# Nanobody design against a Bacteroidota zinc ribbon domain-containing protein

The mostly helical site on this zinc ribbon domain-containing protein posed a mixed chemical problem: a binder had to cover hydrophobic side chains while accommodating the acidic and basic groups around them.

Target sequence: MEVSMEREQVDYILVYFSYLMTSDEALALRHCTSSEKLATMTEGDREKMTPIYLSKGWLTDEKDALDLLKDGIDRFYQNVAERIMAEHADKVFMNKCPKCGRLARTPKARQCGHCGNEWR

Starting nanobody: QVQLQESGGGLVQAGGSLRLSCAASGNIRFLSVMGWYRQAPGKERELVASILANGSTNYADSVKGRFTISRDNAKNTVYLQMNSLKPEDTAVYYCAAYRGFDYNRIPKNADEYNYWGQGTQVTVSS

Computed backbone of the complex, before any changes:
């Protein structure tokens, strides 16, 4: 059985250490969220807005960025967090509660949101 | 893939109160900012209030002290408590959400918000 990084760890890393994302990863994320917004538009509005979003860098046709999304957005989040830990673990402070071992809400928190333990 | 459903609008006399709700559903991961915009006839859509996932709030000057935004993360719902309503508050109120990782970043304008509700009418009679 393979053990993968848990969702709460992924979310913590992405929220507090997103400055460690590559430019391709940032572009892929923006492309995905922009595509969701475009999908809510009529066909006519989508046709008008697509070149504008491309010129703003809110969409991309760059293969390297698009390939990061090939397995869906949740897999993308997982892959980014795993890459950050594989390449930059020394820069990532995983603020784990000394009592229960669960991640605190933030890198600077002094109280566990799971068991209530407080620390310095 | 994110649906925002507003409720709570209606007709109210000046000085009255309303509470708007906006429930988010679908792929709601990393909705770092949620908020309320309003648009009166002949005017541009303007920010009313926003709330970050960390609990920080922002208000337009015209509503400070009268409106309160809050967020219930367990229900994925944002509320706007509107007190001391004035005829000038009459508008369609839109819920908006922004997906981002930087929980300290606030979108600069409405164009940056990714997801929008259909709007709910608030009418304040004199």

All structures and binding outcomes here were computed, not measured. Numbering runs sequentially along each chain, without an antibody scheme.

Initially, the nanobody's CDR1 lay against target D11, L14 and Y77, while CDR3 reached from target L14 across to E36 and K37. Each variant was made from, and compared with, the best nanobody so far, called the parent sequence.

1. F to Y at position 30, with E to D at position 112, made the modelled interface deteriorate. In CDR1, Y30 kept phenylalanine's packing against target D11, L14, V15 and Y77 and added a hydrogen bond to D11. In CDR3, D112 formed a salt bridge with target R30, where glutamate had lacked a steady partner. These gains did not explain the decline, and the pair was dropped.

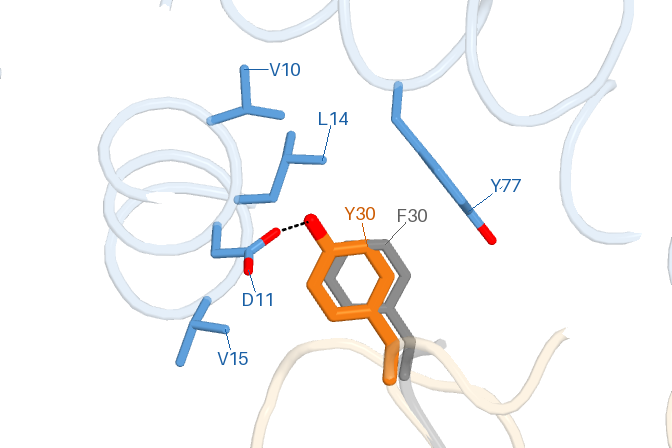
F to Y at position 30 beside target D11, L14, V15 and Y77, with the old side chain gray, the new one orange and target residues blue. Only one of the repeated predictions is pictured each time, with dashes for its possible hydrogen bonds; some don't hold up in repeat predictions, and the text doesn't count them.

2. With N to Q at position 114, the modelled interface improved. This CDR3 asparagine had only grazed target T33 and K37, whereas glutamine packed against T33 and hydrogen-bonded to it. The extra methylene probably brought the amide within reach. Q114 entered the parent sequence.

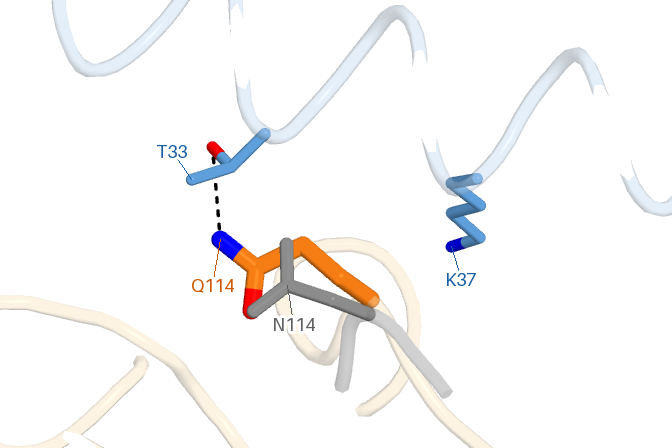
N to Q at position 114, with target T33 and K37.

3. The mutation Q to L at position 114 caused the modelled interface to deteriorate. Leucine, whose side chain cannot hydrogen-bond, left target T33 for E36. Binder R99 also lost its packing against target T33, and binder F101 against target S18 and M21. The amide may have helped position the loop, and it was retained.

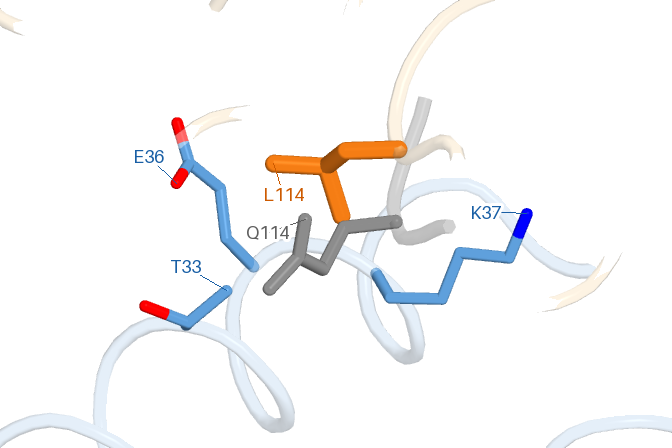
Q to L at position 114, near target T33, E36 and K37.

4. Combining R to K at position 99 with D to T at position 111 left the modelled interface about the same. In CDR3, K99 still touched target T33 but lost arginine's salt bridge to target E36. T111 preserved a backbone hydrogen bond to target K37, an interaction that plausibly depended little on the side chain. Neither mutation was kept.

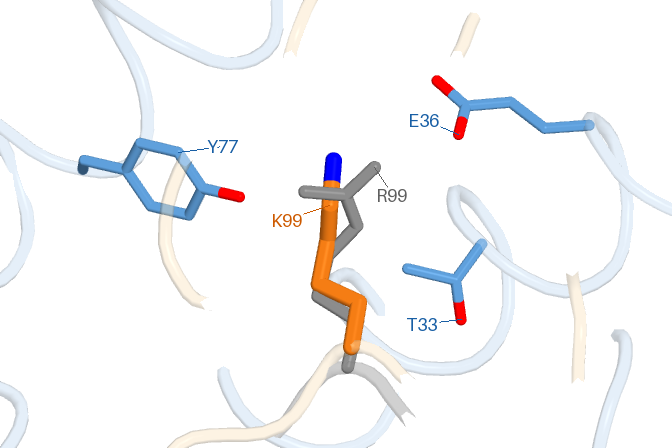
R to K at position 99, with target T33, E36 and Y77.

5. After F to D at position 30 and F to R at position 101, the modelled interface deteriorated sharply. Both rings had contacted target L14 and Y77, with binder F101 also covering target S18, M21 and L29. The variant could not be placed reliably and was discarded. Charged groups probably suited this hydrophobic patch poorly, though their separate effects were unresolved.

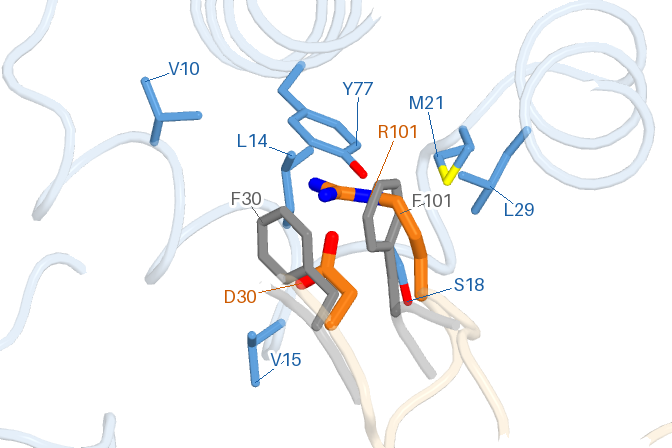
F to D at position 30 and F to R at position 101, laid onto the parent's pose near target L14, M21, L29 and Y77.

6. R to Q at position 29 brought a large deterioration in the modelled interface. This CDR1 arginine had formed salt bridges with target D11 and D74 and packed against target Y77 and R7, despite R7's like charge. No dependable pose emerged with glutamine, suggesting that a shorter, neutral side chain could not replace those ion pairs. R29 stayed.

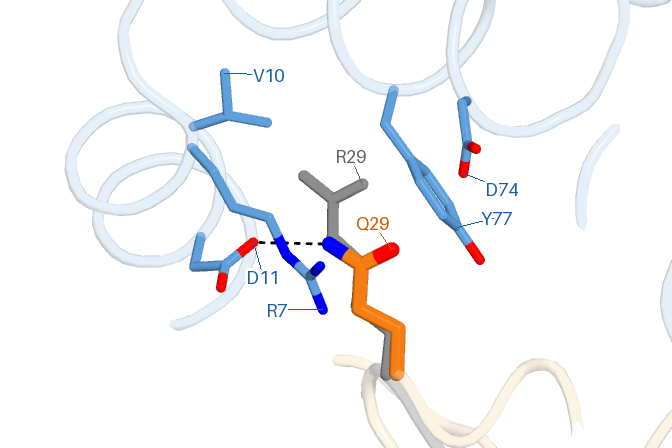
R to Q at position 29, among target R7, D11, D74 and Y77.

7. In the variant carrying F to W at position 30, the modelled interface deteriorated severely. Phenylalanine had fitted against target D11, L14, V15 and Y77, but tryptophan left the nanobody's placement uncertain. The indole may have been too bulky for that space, and it was not adopted.

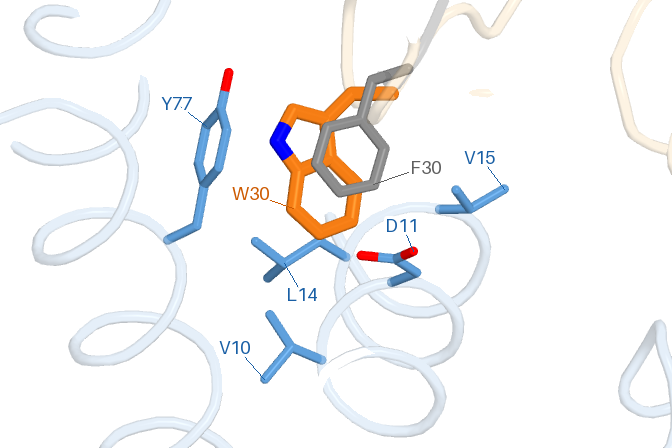
F to W at position 30, beside target D11, L14, V15 and Y77.

8. Pairing R to Y at position 29 with F to R at position 30 made the modelled interface deteriorate greatly. No reliable arrangement replaced the salt bridges to target D11 and D74 or the packing around target L14. An arginine one position along apparently could not compensate, and the parent sequence stood.

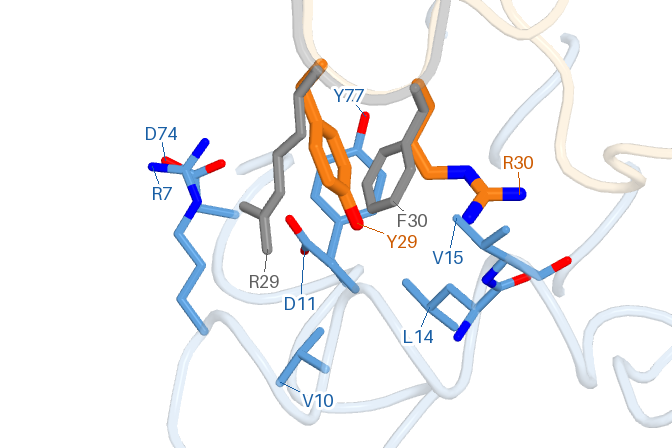
R to Y at position 29 and F to R at position 30, laid onto the parent's pose near target D11, L14, D74 and Y77.

9. Y to W at position 103 improved the modelled interface. The CDR3 tyrosine had simply rested against target V15. Tryptophan kept that contact and added hydrogen bonds to target S18 and the backbone of L14 and V15, while the backbone of binder F101 also bonded to S18. The larger ring may have seated the loop better on the helix. W103 was carried forward.

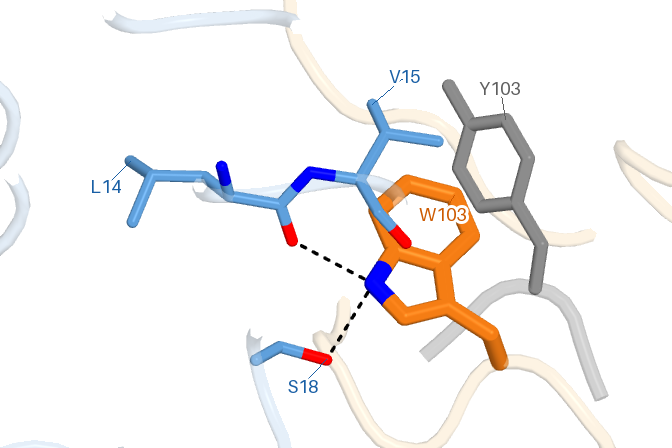
Y to W at position 103, with target L14, V15 and S18.

10. With F to H at position 101 and Q to Y at position 114, the modelled interface deteriorated. H101 kept target L29 and hydrogen-bonded to R30, but gave up L14, S18, M21 and Y77. Y114 bonded to the backbone of target T33 and extended its packing to E36 and K37. The pose shifted, and binder W103 lost its bonds to the target backbone. Poorer hydrophobic coverage was one possible cause, and both mutations were dropped.

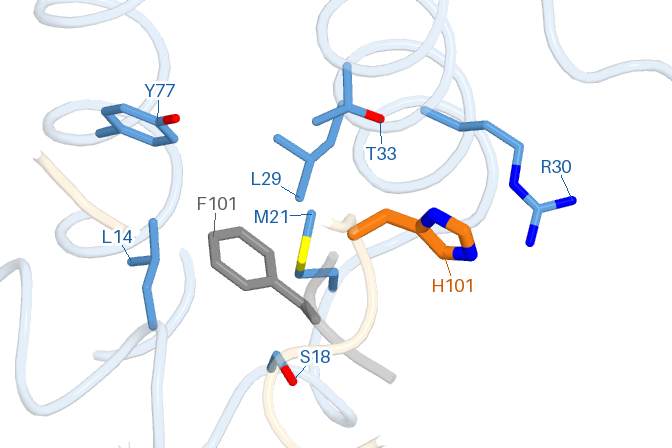
F to H at position 101, near target L14, M21, L29 and R30.

11. A to E at position 110 produced no appreciable change in the modelled interface. Both CDR3 residues merely brushed target K37, so the added charge apparently found no partner. Alanine remained.

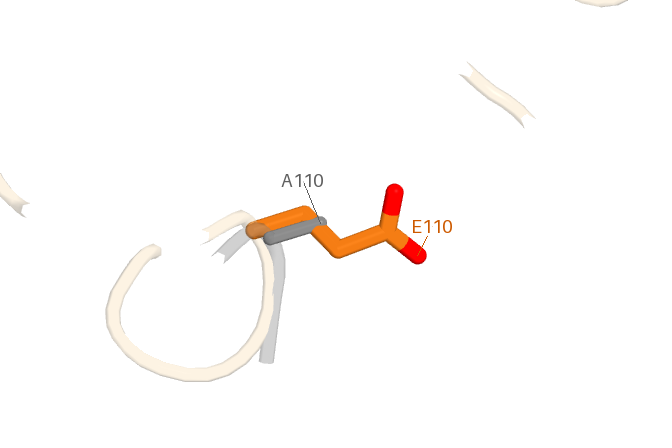
A to E at position 110, with no target residue close enough to draw.

12. When F to Y at position 30 accompanied F to L at position 101, the modelled interface improved. Y30 gained a hydrogen bond to target D11 and lost contact with V15. L101 no longer packed against target S18 or Y77, but kept L14, M21, L29 and its backbone bond to S18, consistent with an aliphatic group suiting this patch. Binder E112 gained a salt bridge to target R30. Neither mutation was tested alone, and both joined the parent sequence.

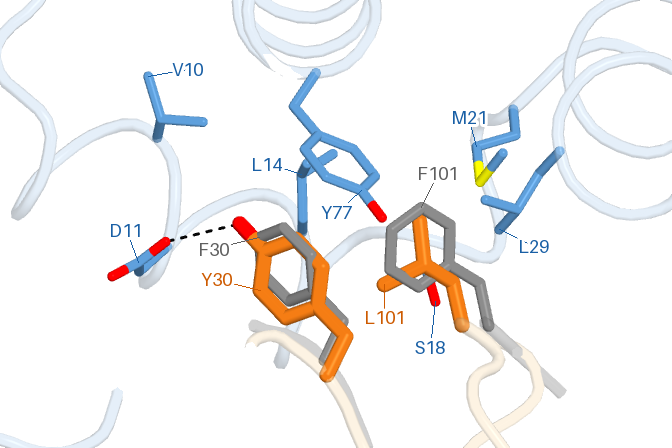
F to Y at position 30 and F to L at position 101, with target D11, L14, M21, L29 and Y77.

13. Following N to D at position 109, the modelled interface held roughly level. This CDR3 asparagine had no steady contact, whereas aspartate formed a salt bridge with target K56 and packed against W58. The new contacts brought no evident benefit, and the mutation was set aside.

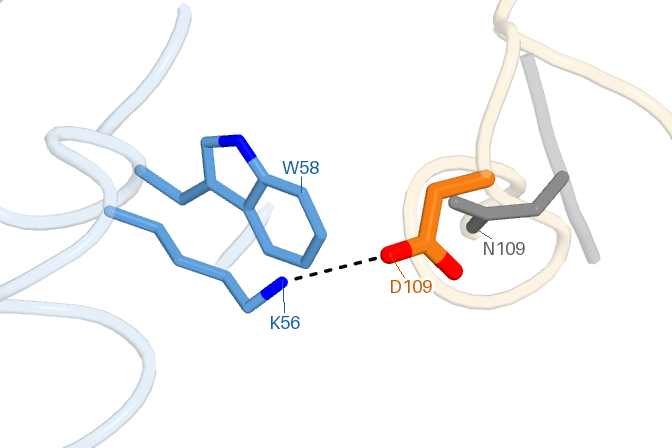
N to D at position 109, beside target K56 and W58.

14. A to Y at position 53, together with N to D at position 109, left the modelled interface essentially unchanged. D109 again reached target K56 and W58. In CDR2, where alanine had made no lasting contact, Y53 only skimmed target V15, probably burying little of its ring. Neither was retained.

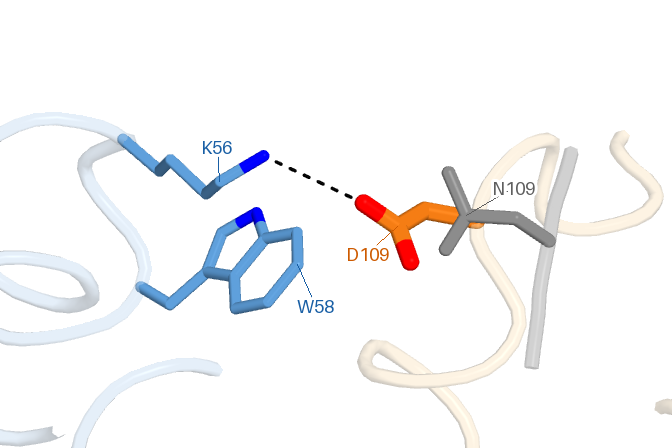
N to D at position 109 in this variant, with target K56 and W58.

15. Y to N at position 115 made the modelled interface deteriorate steeply. The CDR3 tyrosine had packed against target E36 and hydrogen-bonded to it, but asparagine scarcely reached it. Binder W103 also lost its bond to the backbone of target L14. Tyrosine's length and ring surface seemed to matter, and it stayed.

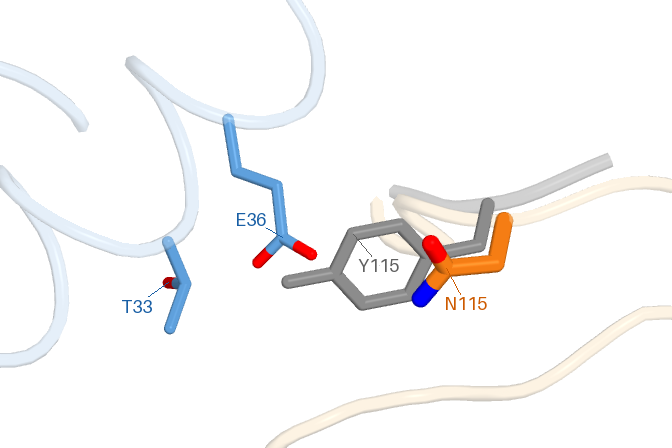
Y to N at position 115, near target T33 and E36.

16. With A to G at position 110 and E to D at position 112, the modelled interface deteriorated heavily. G110 lost alanine's faint contact with target K37, and D112 lost glutamate's salt bridge to target R30 and packing against W58. Binder W103 and D111 also shed contacts. A shorter acid or a more flexible loop could have been responsible, although aspartate had reached R30 in variant 1. The pair was rejected.

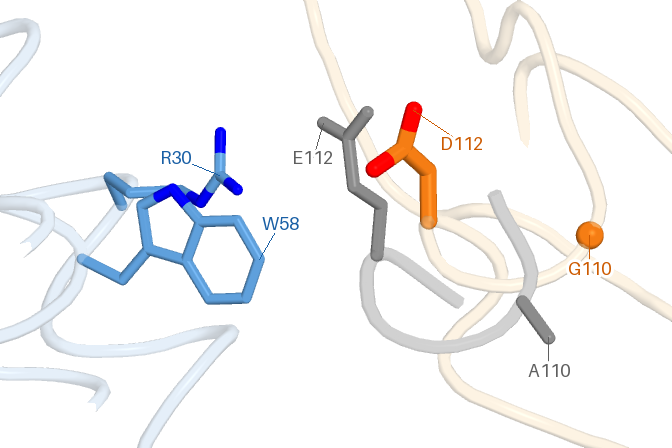
A to G at position 110 and E to D at position 112, with target R30 and W58.

The best design was variant 12, whose modelled interface was confidently placed and greatly improved over the start. It carried F to Y at position 30, F to L at position 101, Y to W at position 103 and N to Q at position 114.

Final sequence: QVQLQESGGGLVQAGGSLRLSCAASGNIRYLSVMGWYRQAPGKERELVASILANGSTNYADSVKGRFTISRDNAKNTVYLQMNSLKPEDTAVYYCAAYRGLDWNRIPKNADEYQYWGQGTQVTVSS

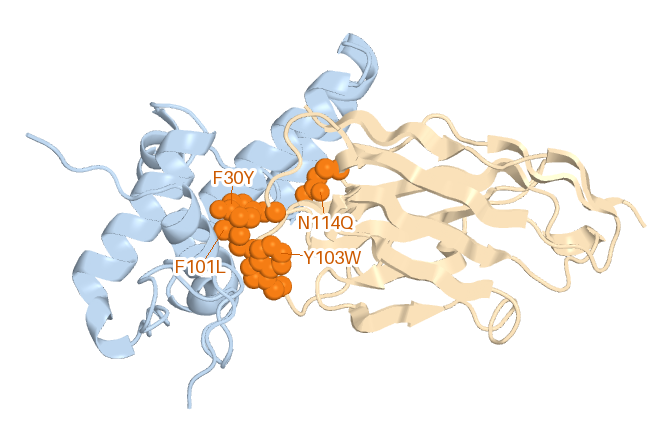
The final complex, with the target pale blue, the binder pale orange and side chains that differ from the start as orange spheres.

In CDR1, the predictions favored arginine at position 29 against target D11 and D74, and a single aromatic ring at position 30, with tyrosine succeeding alongside binder L101. In CDR3, they favored a hydrophobic residue at 101 over target L14, M21 and L29, tryptophan at 103 against target V15, glutamine at 114 for target T33, and tyrosine at 115 for target E36. Glutamate looked safer at 112, since both variants with aspartate declined, though each carried another mutation. New side chains at 53, 109 and 110 offered no predicted gain. The changes to avoid were removing the charge at 29, enlarging 30 to tryptophan, putting charges over the hydrophobic patch, placing leucine at 114 and shortening 115.